# Shaping a nanobody against an MTTase N-terminal domain

Our target was the MTTase N-terminal domain of tRNA-2-methylthio-N(6)-dimethylallyladenosine synthase from Thermosynechococcus vestitus: RRYYITTFGCQMNKADSERMAGILEAMGLELAAEPDEADVLLYNTCTIRDNAEQKLYSYLGRQAKRKHQDPNLTLIVAGCVAQQEGEQLLRRVPEVDLVMGPQYANRLGELLEQVWN

We began with this 122-residue nanobody: EVKLVESGGGLVQPGGSLRLSCAASGFGIRVLIMAWYRQTPGKQRDLVADIDLDGNARYGDSVKGRFTISRDNTKNTVYLQMNSLKPEDTAVYYCTAITTDYELPDPYINSWGQGTQVTVSS

The two are predicted to dock like this:
């Protein structure tokens, strides 16, 4: 399986993305060349920018359509927007599998096990 | 892990009724929102209804007044009472649950059932 992380925004988000990439690689996943080649897509989000939420939902809409054709796709939204939106993100985009705040980056592996099991 | 078991689908004549049930099970989970979606071939899944822990429900426009969602929090079970059924209600109905891990408040997982067929013959 391959992963891709799209990082929105600040320096803290980039550090969290690197940490989560390390966790995914320790689980045996490889970095995909682009989002469309990934089996696990993670959007790491920040709330500071006015259009970041709009861009997030646009990307999620495209991936939701793709997931209808490829149900093995795992979609994850992490970071500050995920924390703010919480369960409402899943009500809006039910194709997303996991929503987690930035404090759960270290637990990505165990949360993915719950999603897949 | 979360397991969703749907039941109650079938074949019914127009104007008839069906009641769908879905039980969510899993060790160490808290079930926040349960929902029903439906899908016809070649189309996207549409929300039929969802319901939160407090019993606050919302409905798709095409089913308001005809369908009622309810839940039994002690069994983590959601029900969909479907009355005045029409041929356009024919679809696969999927149960979903938005959950948290009992030990990890804030992470949210959305789980889907296998679906149950509802057919309303004209």
């Amino acid at each position: 399986r391959r992963y891709y992380i799209t990082t929105f925004g600040c320096q803290m988000n980039k550090a969290d993305s690197e940490r989560m990439a390390g966790i995914l690689e320790a689980m045996g996943l490889e970095l995909a060349a682009e989002p469309d080649e990934a089996d696990v897509l993670l959007y790491n989000t920040c709330t500071i920018r006015d259009n970041a939420e709009q861009k997030l939902y646009s990307y999620l809409g495209r991936q939701a359509k793709r997931k209808h054709q490829d149900p093995n796709l795992t979609l994850i939204v992490a970071g500050c927007v995920a924390q703010q939106e919480g369960e409402q993100l899943l009500r809006r985009v039910p194709e997303v599998d996991l929503v987690m705040g930035p404090q759960y980056a270290n637990r990505l592996g165990e949360l993915l096990e719950q999603v897949w099991n | 892990e979360v397991k969703l078991v749907e039941s109650g689908g079938g074949l019914v004549q127009p104007g008839g009724s069906l009641r769908l049930s879905c039980a969510a099970s899993g060790f160490g989970i808290r079930v926040l929102i349960m929902a029903w979606y439906r899908q016809t071939p070649g189309k996207q899944r549409d929300l039929v209804a969802d319901i939160d822990l407090d019993g606050n429900a919302r409905y798709g426009d095409s089913v308001k007044g005809r369908f009622t969602i309810s839940r039994d929090n002690t069994k983590n079970t959601v029900y969909l009472q479907m009355n005045s059924l029409k041929p356009e209600d024919t679809a696969v109905y999927y149960c979903t649950a938005i959950t948290t891990d009992y030990e990890l408040p804030d992470p949210y997982i959305n789980s889907w059932g296998q679906g149950t067929q509802v057919t309303v013959s004209s």

The site spanned helices, strands and loops. The nanobody's CDR1 and CDR2 loops faced a charged patch, target E87 and R91, while CDR3 paired its backbone with target V99 and covered a largely hydrophobic surface including L90, Y104 and L111. Numbering ran sequentially along each chain, without an antibody scheme.

Every structure and outcome here was a prediction, with no measured affinity behind it. In each round, a script made swaps in the parent sequence, the best design up to that point.

## Round 1

We started with R58D+Y108E+I109W+N110Y. Binder R58 lay against target R91, and binder Y108 against target G86, E87 and V99. Binder I109 touched target Q114 and V115, while N110 met target L90, P94 and D97.

The variant ranked far worse, and the model could not place it reliably. Burying a charge in place of the Y108 ring may have been costly, but four simultaneous swaps left the blame unassigned.

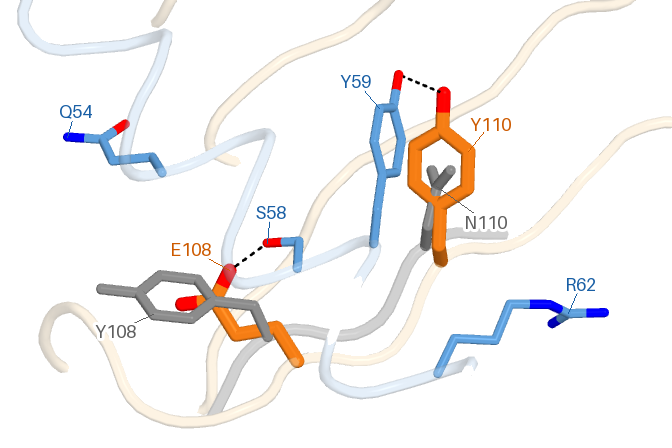
Y108E+N110Y near target Q54, S58, Y59 and R62, with the parent overlaid on the variant's pose, old side chains gray, new ones orange and target residues blue. Each close-up shows one of several predicted models, with close polar atoms joined by dashes; a bond that most other predictions lack is treated as absent in the text.

## Round 2

Next came P107V, at a CDR3 proline that rested on target M100, Y104 and L111.

This design was predicted to bind far more tightly and became the parent sequence. Valine kept the contacts with target Y104 and L111. Its neighbour, binder D106, left target Y104 but gained a hydrogen bond to target Q83 and a backbone pairing with G101. Proline restricts backbone geometry, so valine probably let the loop settle while still supplying a compact hydrophobic group.

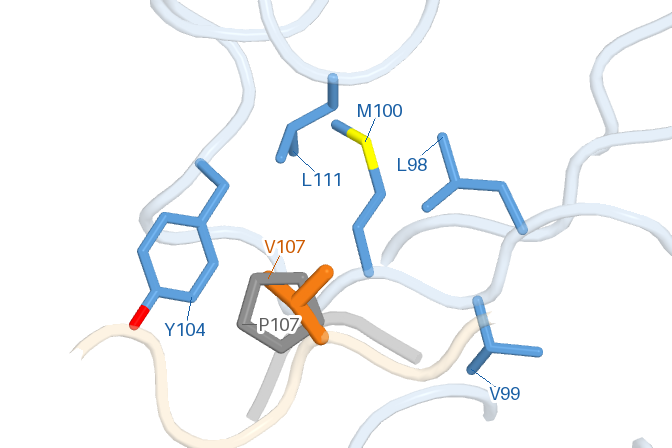
P107V beside target M100, Y104 and L111.

## Round 3

Here we had L32Y+R58I+P105Y+V107M. Binder L32, in CDR1, touched target E87, and R58 touched target R91. The backbone of P105 hydrogen-bonded to target Y104, and V107 sat against target Y104 and L111.

The modelled interaction got much weaker, and the nanobody changed position. Binder I58 now met target R62, the two new tyrosines only grazed the surface, and M107 found no lasting partner. The bulkier residues may not have fitted the original site.

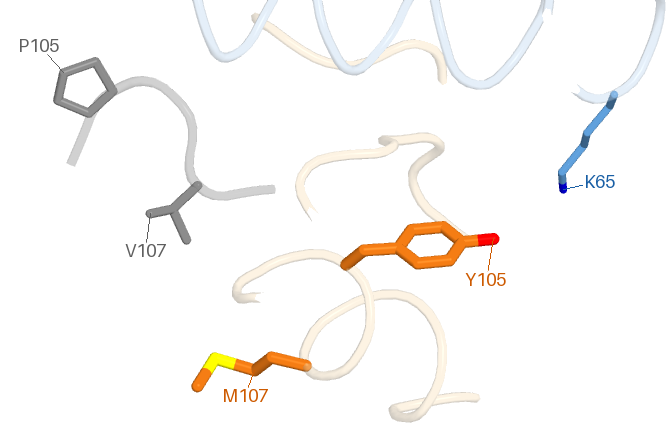
V107M+P105Y near target K65, with the parent overlaid on the variant's pose.

## Round 4

This round combined I33T+L104M+D106G+I109R. In CDR1, I33 touched target E87 and R91. In CDR3, L104 touched target Y104, D106 bonded to target Q83, Q103 and G101, and I109 lay on target L98 and V115.

The combination ranked better, and all four swaps were carried forward. Binder T33 added hydrogen bonds to target E87, and M104 reached across target Y104, R107 and L111. G106 kept the backbone bond to target G101, while R109 bonded to the backbone of target Q114. A hydroxyl beside a carboxylate and a longer, flexible hydrophobic chain both plausibly helped, though neither was tested alone.

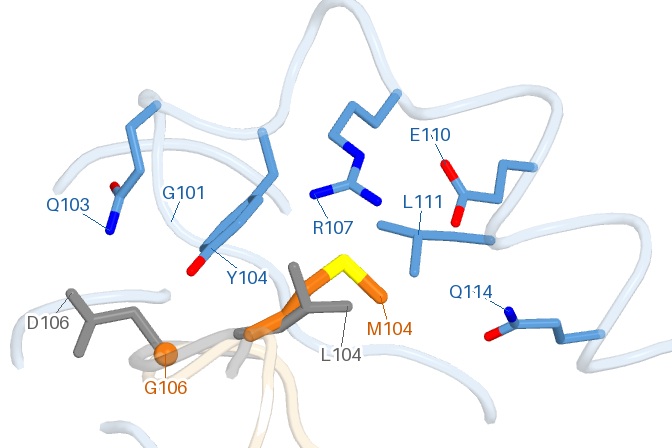
D106G+L104M near target G101, Q103, Y104, R107 and L111.

## Round 5

Then came T33E+M104E+G106V+Y108I. Binder T33 bonded to target E87, M104 covered target Y104, R107 and L111, and G106 and Y108 paired with the target backbone at G101 and V99.

By the model, this variant was far less likely to bind, and no dependable arrangement emerged. One glutamate may have repelled target E87 while the other put charge on a hydrophobic patch. The two branched residues could also have strained the loop.

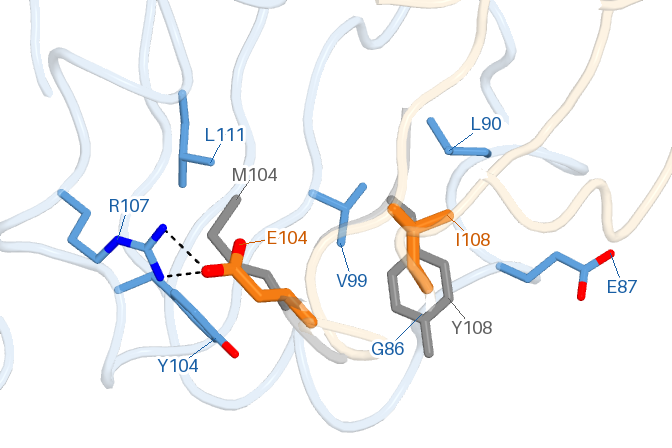
Y108I+M104E with target E87, V99, Y104, R107 and L111.

## Round 6

What about R109I alone? The arginine lay against target Q114 and bonded to its backbone.

Predicted binding was essentially unchanged, so arginine stayed. Isoleucine touched target L98 and V115 instead, and binder N110 regained a backbone bond to target D97. One set of contacts apparently paid for the other.

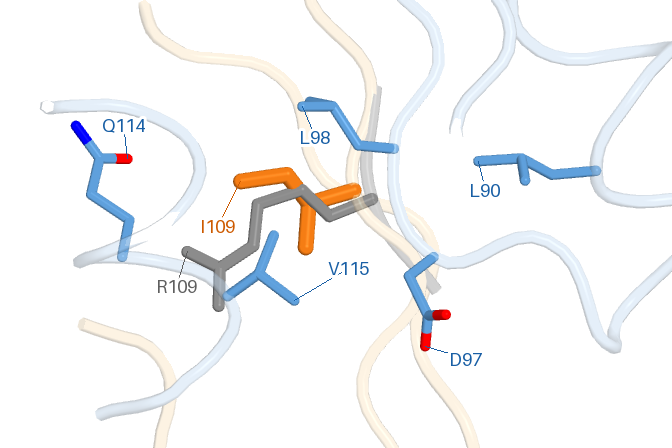
R109I among target D97, L98, Q114 and V115.

## Round 7

R109L replaced the same arginine, still in contact with target Q114.

This ranked about level with the parent sequence, which we kept. Leucine rested on target L98, and the bond from binder N110 to target D97 returned, while binder R58 lost its bond to target R91. Position 109 seemed to accept quite different chemistries.

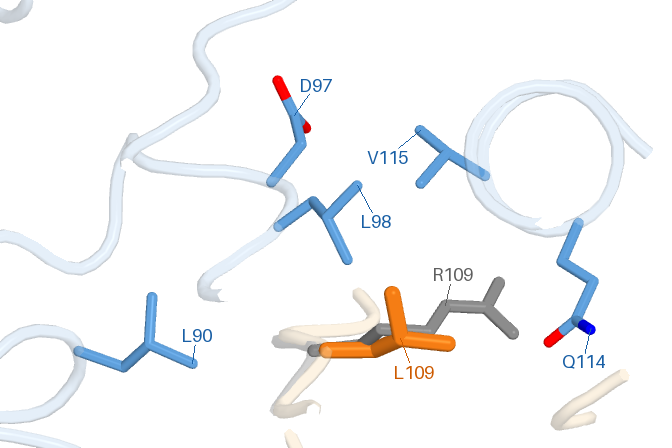
R109L among target D97, L98, Q114 and V115.

## Round 8

We moved to N56R+N110I. Binder N56, in CDR2, only brushed target R91, while N110 touched target L90 and bonded to the backbone of target P94.

The pair was predicted to bind slightly more tightly and entered the parent sequence. R56 remained just as peripheral, whereas I110 gave up the hydrogen bond and nestled against target L90 and P94. That hydrophobic match seemed the likelier source of the small gain, but the swaps were never separated.

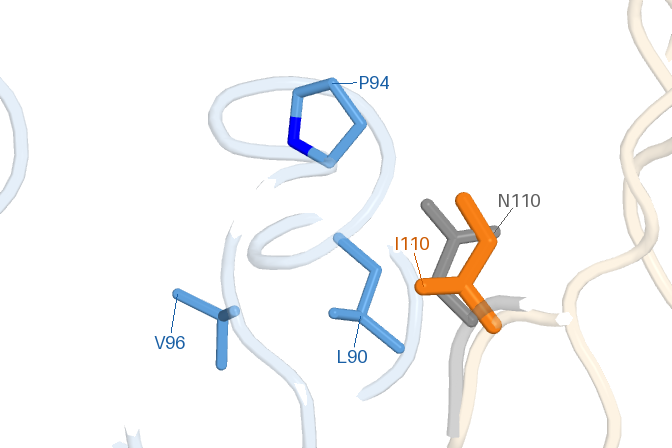
N110I beside target L90, P94 and V96.

## Round 9

D52W+I98W+M104Y+V107F introduced four aromatic side chains. Binder D52, in CDR2, formed a salt bridge with target R91, and I98, in CDR3, touched target E87, L90 and R91. Binder M104 and V107 shared target Y104 and L111.

The design ranked far worse, with no trustworthy placement on the target. These positions were already in contact, so large rings probably overfilled them, and D52W also removed a charged partner for target R91.

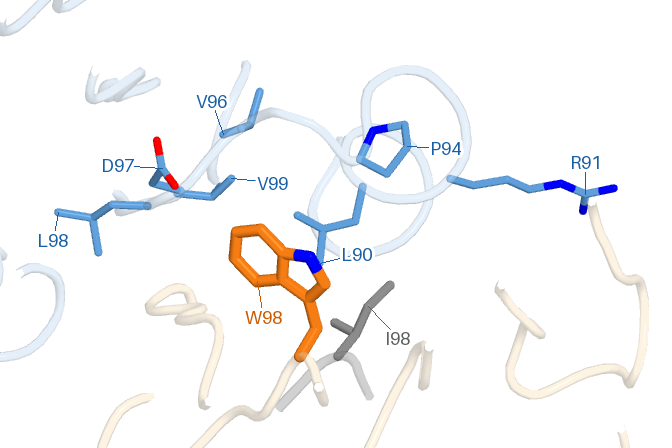
I98W with target L90, R91, P94 and V99.

## Round 10

The next set was T33K+D52E+P105M+V107W. Binder T33 bonded to target E87, D52 paired with target R91, and P105 and V107 both met target Y104, with the valine also reaching L111.

Binding was predicted to be far weaker, and the model found no convincing pose. You might have expected lysine to suit target E87, but complementary charges also need room. Crowding there or at W107 was possible, though we had no contacts to check.

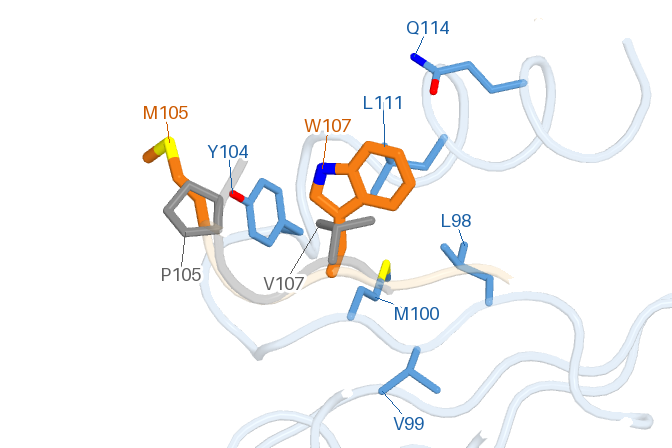
V107W+P105M with target M100, Y104 and L111.

## Round 11

I98H+R109F changed two CDR3 residues. The isoleucine sat against target E87, L90 and R91, while the arginine now touched target L98 and hydrogen-bonded to Q114.

The modelled interaction got weaker. Yet histidine kept all three neighbours and added a bond to target E87, and phenylalanine covered target L98, Q114 and V115. Binder D52 lost its salt bridge. The contacts gave no clear explanation, although partly burying a polar histidine may have cost more than its bond returned.

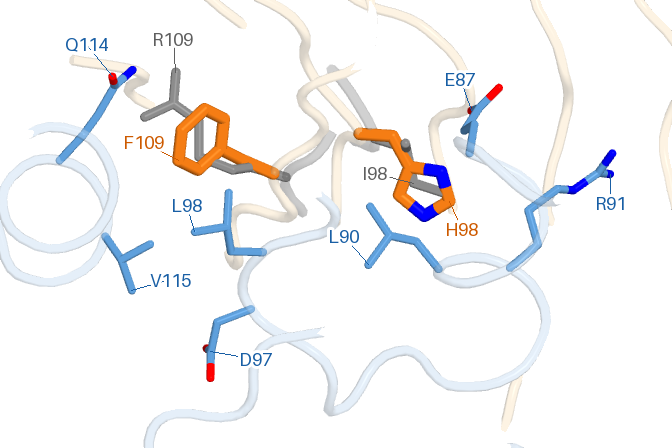
R109F+I98H with target E87, L90, R91, L98 and Q114.

## Round 12

R58N replaced a CDR2 arginine that bonded to the backbone of target R91, close to that residue's own positive charge.

The ranking hardly moved, and the parent sequence stood. Asparagine only skimmed target R91, and the salt bridge from binder D52 disappeared. Relief from repulsion may have balanced the lost bonds.

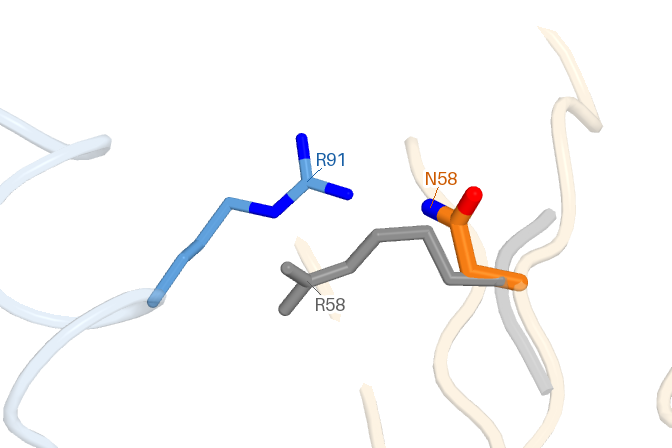
R58N beside target R91.

## Round 13

Now we had D50V+R58E+G106Q+Y108F. In CDR2, D50 formed a salt bridge with target R91, and R58 bonded to that residue's backbone. Binder G106 and Y108 paired with target G101 and V99.

This variant was less likely to bind, by the model. Both backbone pairings survived, F108 kept the tyrosine's contacts, and Q106 added contacts with target Q103 and Y104. However, target R91 lost both salt bridges, and binder E58 did not step in. Losing those charge pairs seemed the likeliest cause.

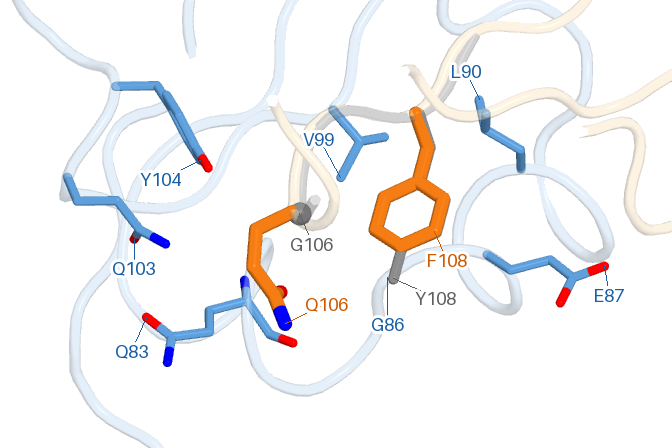
Y108F+G106Q with target E87, V99, Q103 and Y104.

## Round 14

T33I+Y108F+R109I+I110L followed. The threonine bonded to target E87, and the tyrosine lay on target G86, E87 and V99. The arginine met target L98 and Q114, and the isoleucine target L90 and P94.

The result was predicted to bind more weakly. Binder F108 and L110 preserved their predecessors' contacts, but I109 made only glancing ones, and I33 lacked the bonds to target E87. Binder P105 also lost its bond to target Y104. This fitted a useful role for the T33 hydroxyl without proving it.

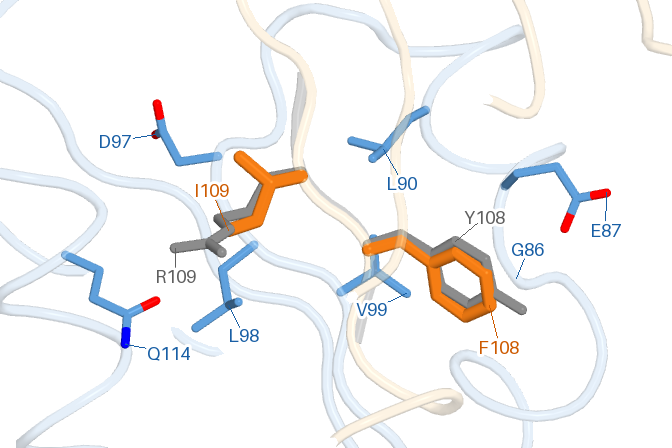
Y108F+R109I with target E87, L98, V99 and Q114.

## Round 15

R109I came up again, now in a parent sequence carrying R56 and I110. The arginine touched target L98 and bonded to Q114.

The modelled interaction stayed about as strong, so the swap was not kept. Isoleucine again met target L98 and V115, and framework Q44 gained a backbone hydrogen bond with target H68. Binder D52 lost its salt bridge, suggesting that this particular bridge was dispensable.

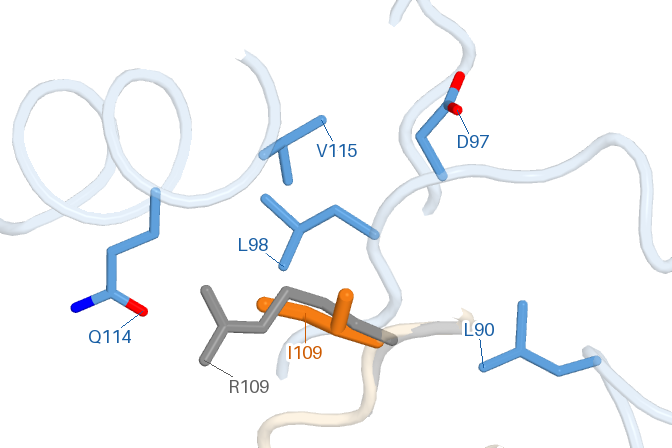
R109I among target L90, L98, Q114 and V115.

## What the predictions favored

The best design came from round 8. It carried I33T+N56R+L104M+D106G+P107V+I109R+N110I and ranked far better than the start, with a confidently predicted interface: EVKLVESGGGLVQPGGSLRLSCAASGFGIRVLTMAWYRQTPGKQRDLVADIDLDGRARYGDSVKGRFTISRDNTKNTVYLQMNSLKPEDTAVYYCTAITTDYEMPGVYRISWGQGTQVTVSS

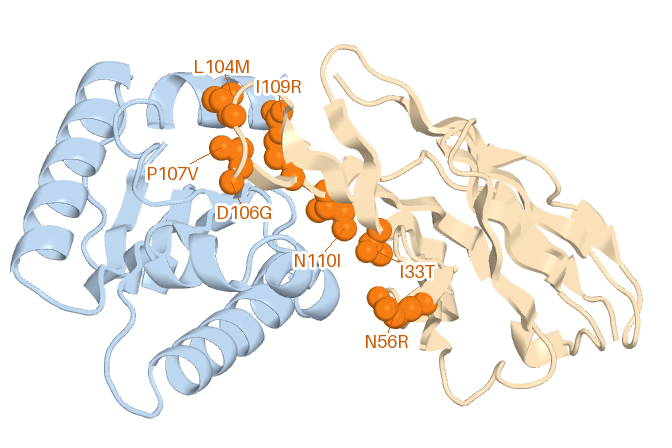
The final complex, with the target pale blue, the binder pale orange and side chains that differ from the start as orange spheres.

So what did this target want? The predictions favored a CDR3 that paired its backbone with target V99 and G101 and laid moderately sized hydrophobic groups alongside. Valine in place of proline at binder 107 was the one gain traced to a single swap. The best design also placed M104 on target Y104 and L111, I98 and I110 on target L90, and an aromatic ring at 108, while position 109 tolerated arginine, isoleucine or leucine.

At the charged patch, the favored designs offered threonine at binder 33 to target E87 and aspartate at 50 to target R91, with D52 as a less essential partner. The warnings all came from combined swaps, but the predictions argued against leaving target R91 without an acidic partner, putting glutamate at binder 104 or 108, or crowding bulky side chains into binder 98 and 107.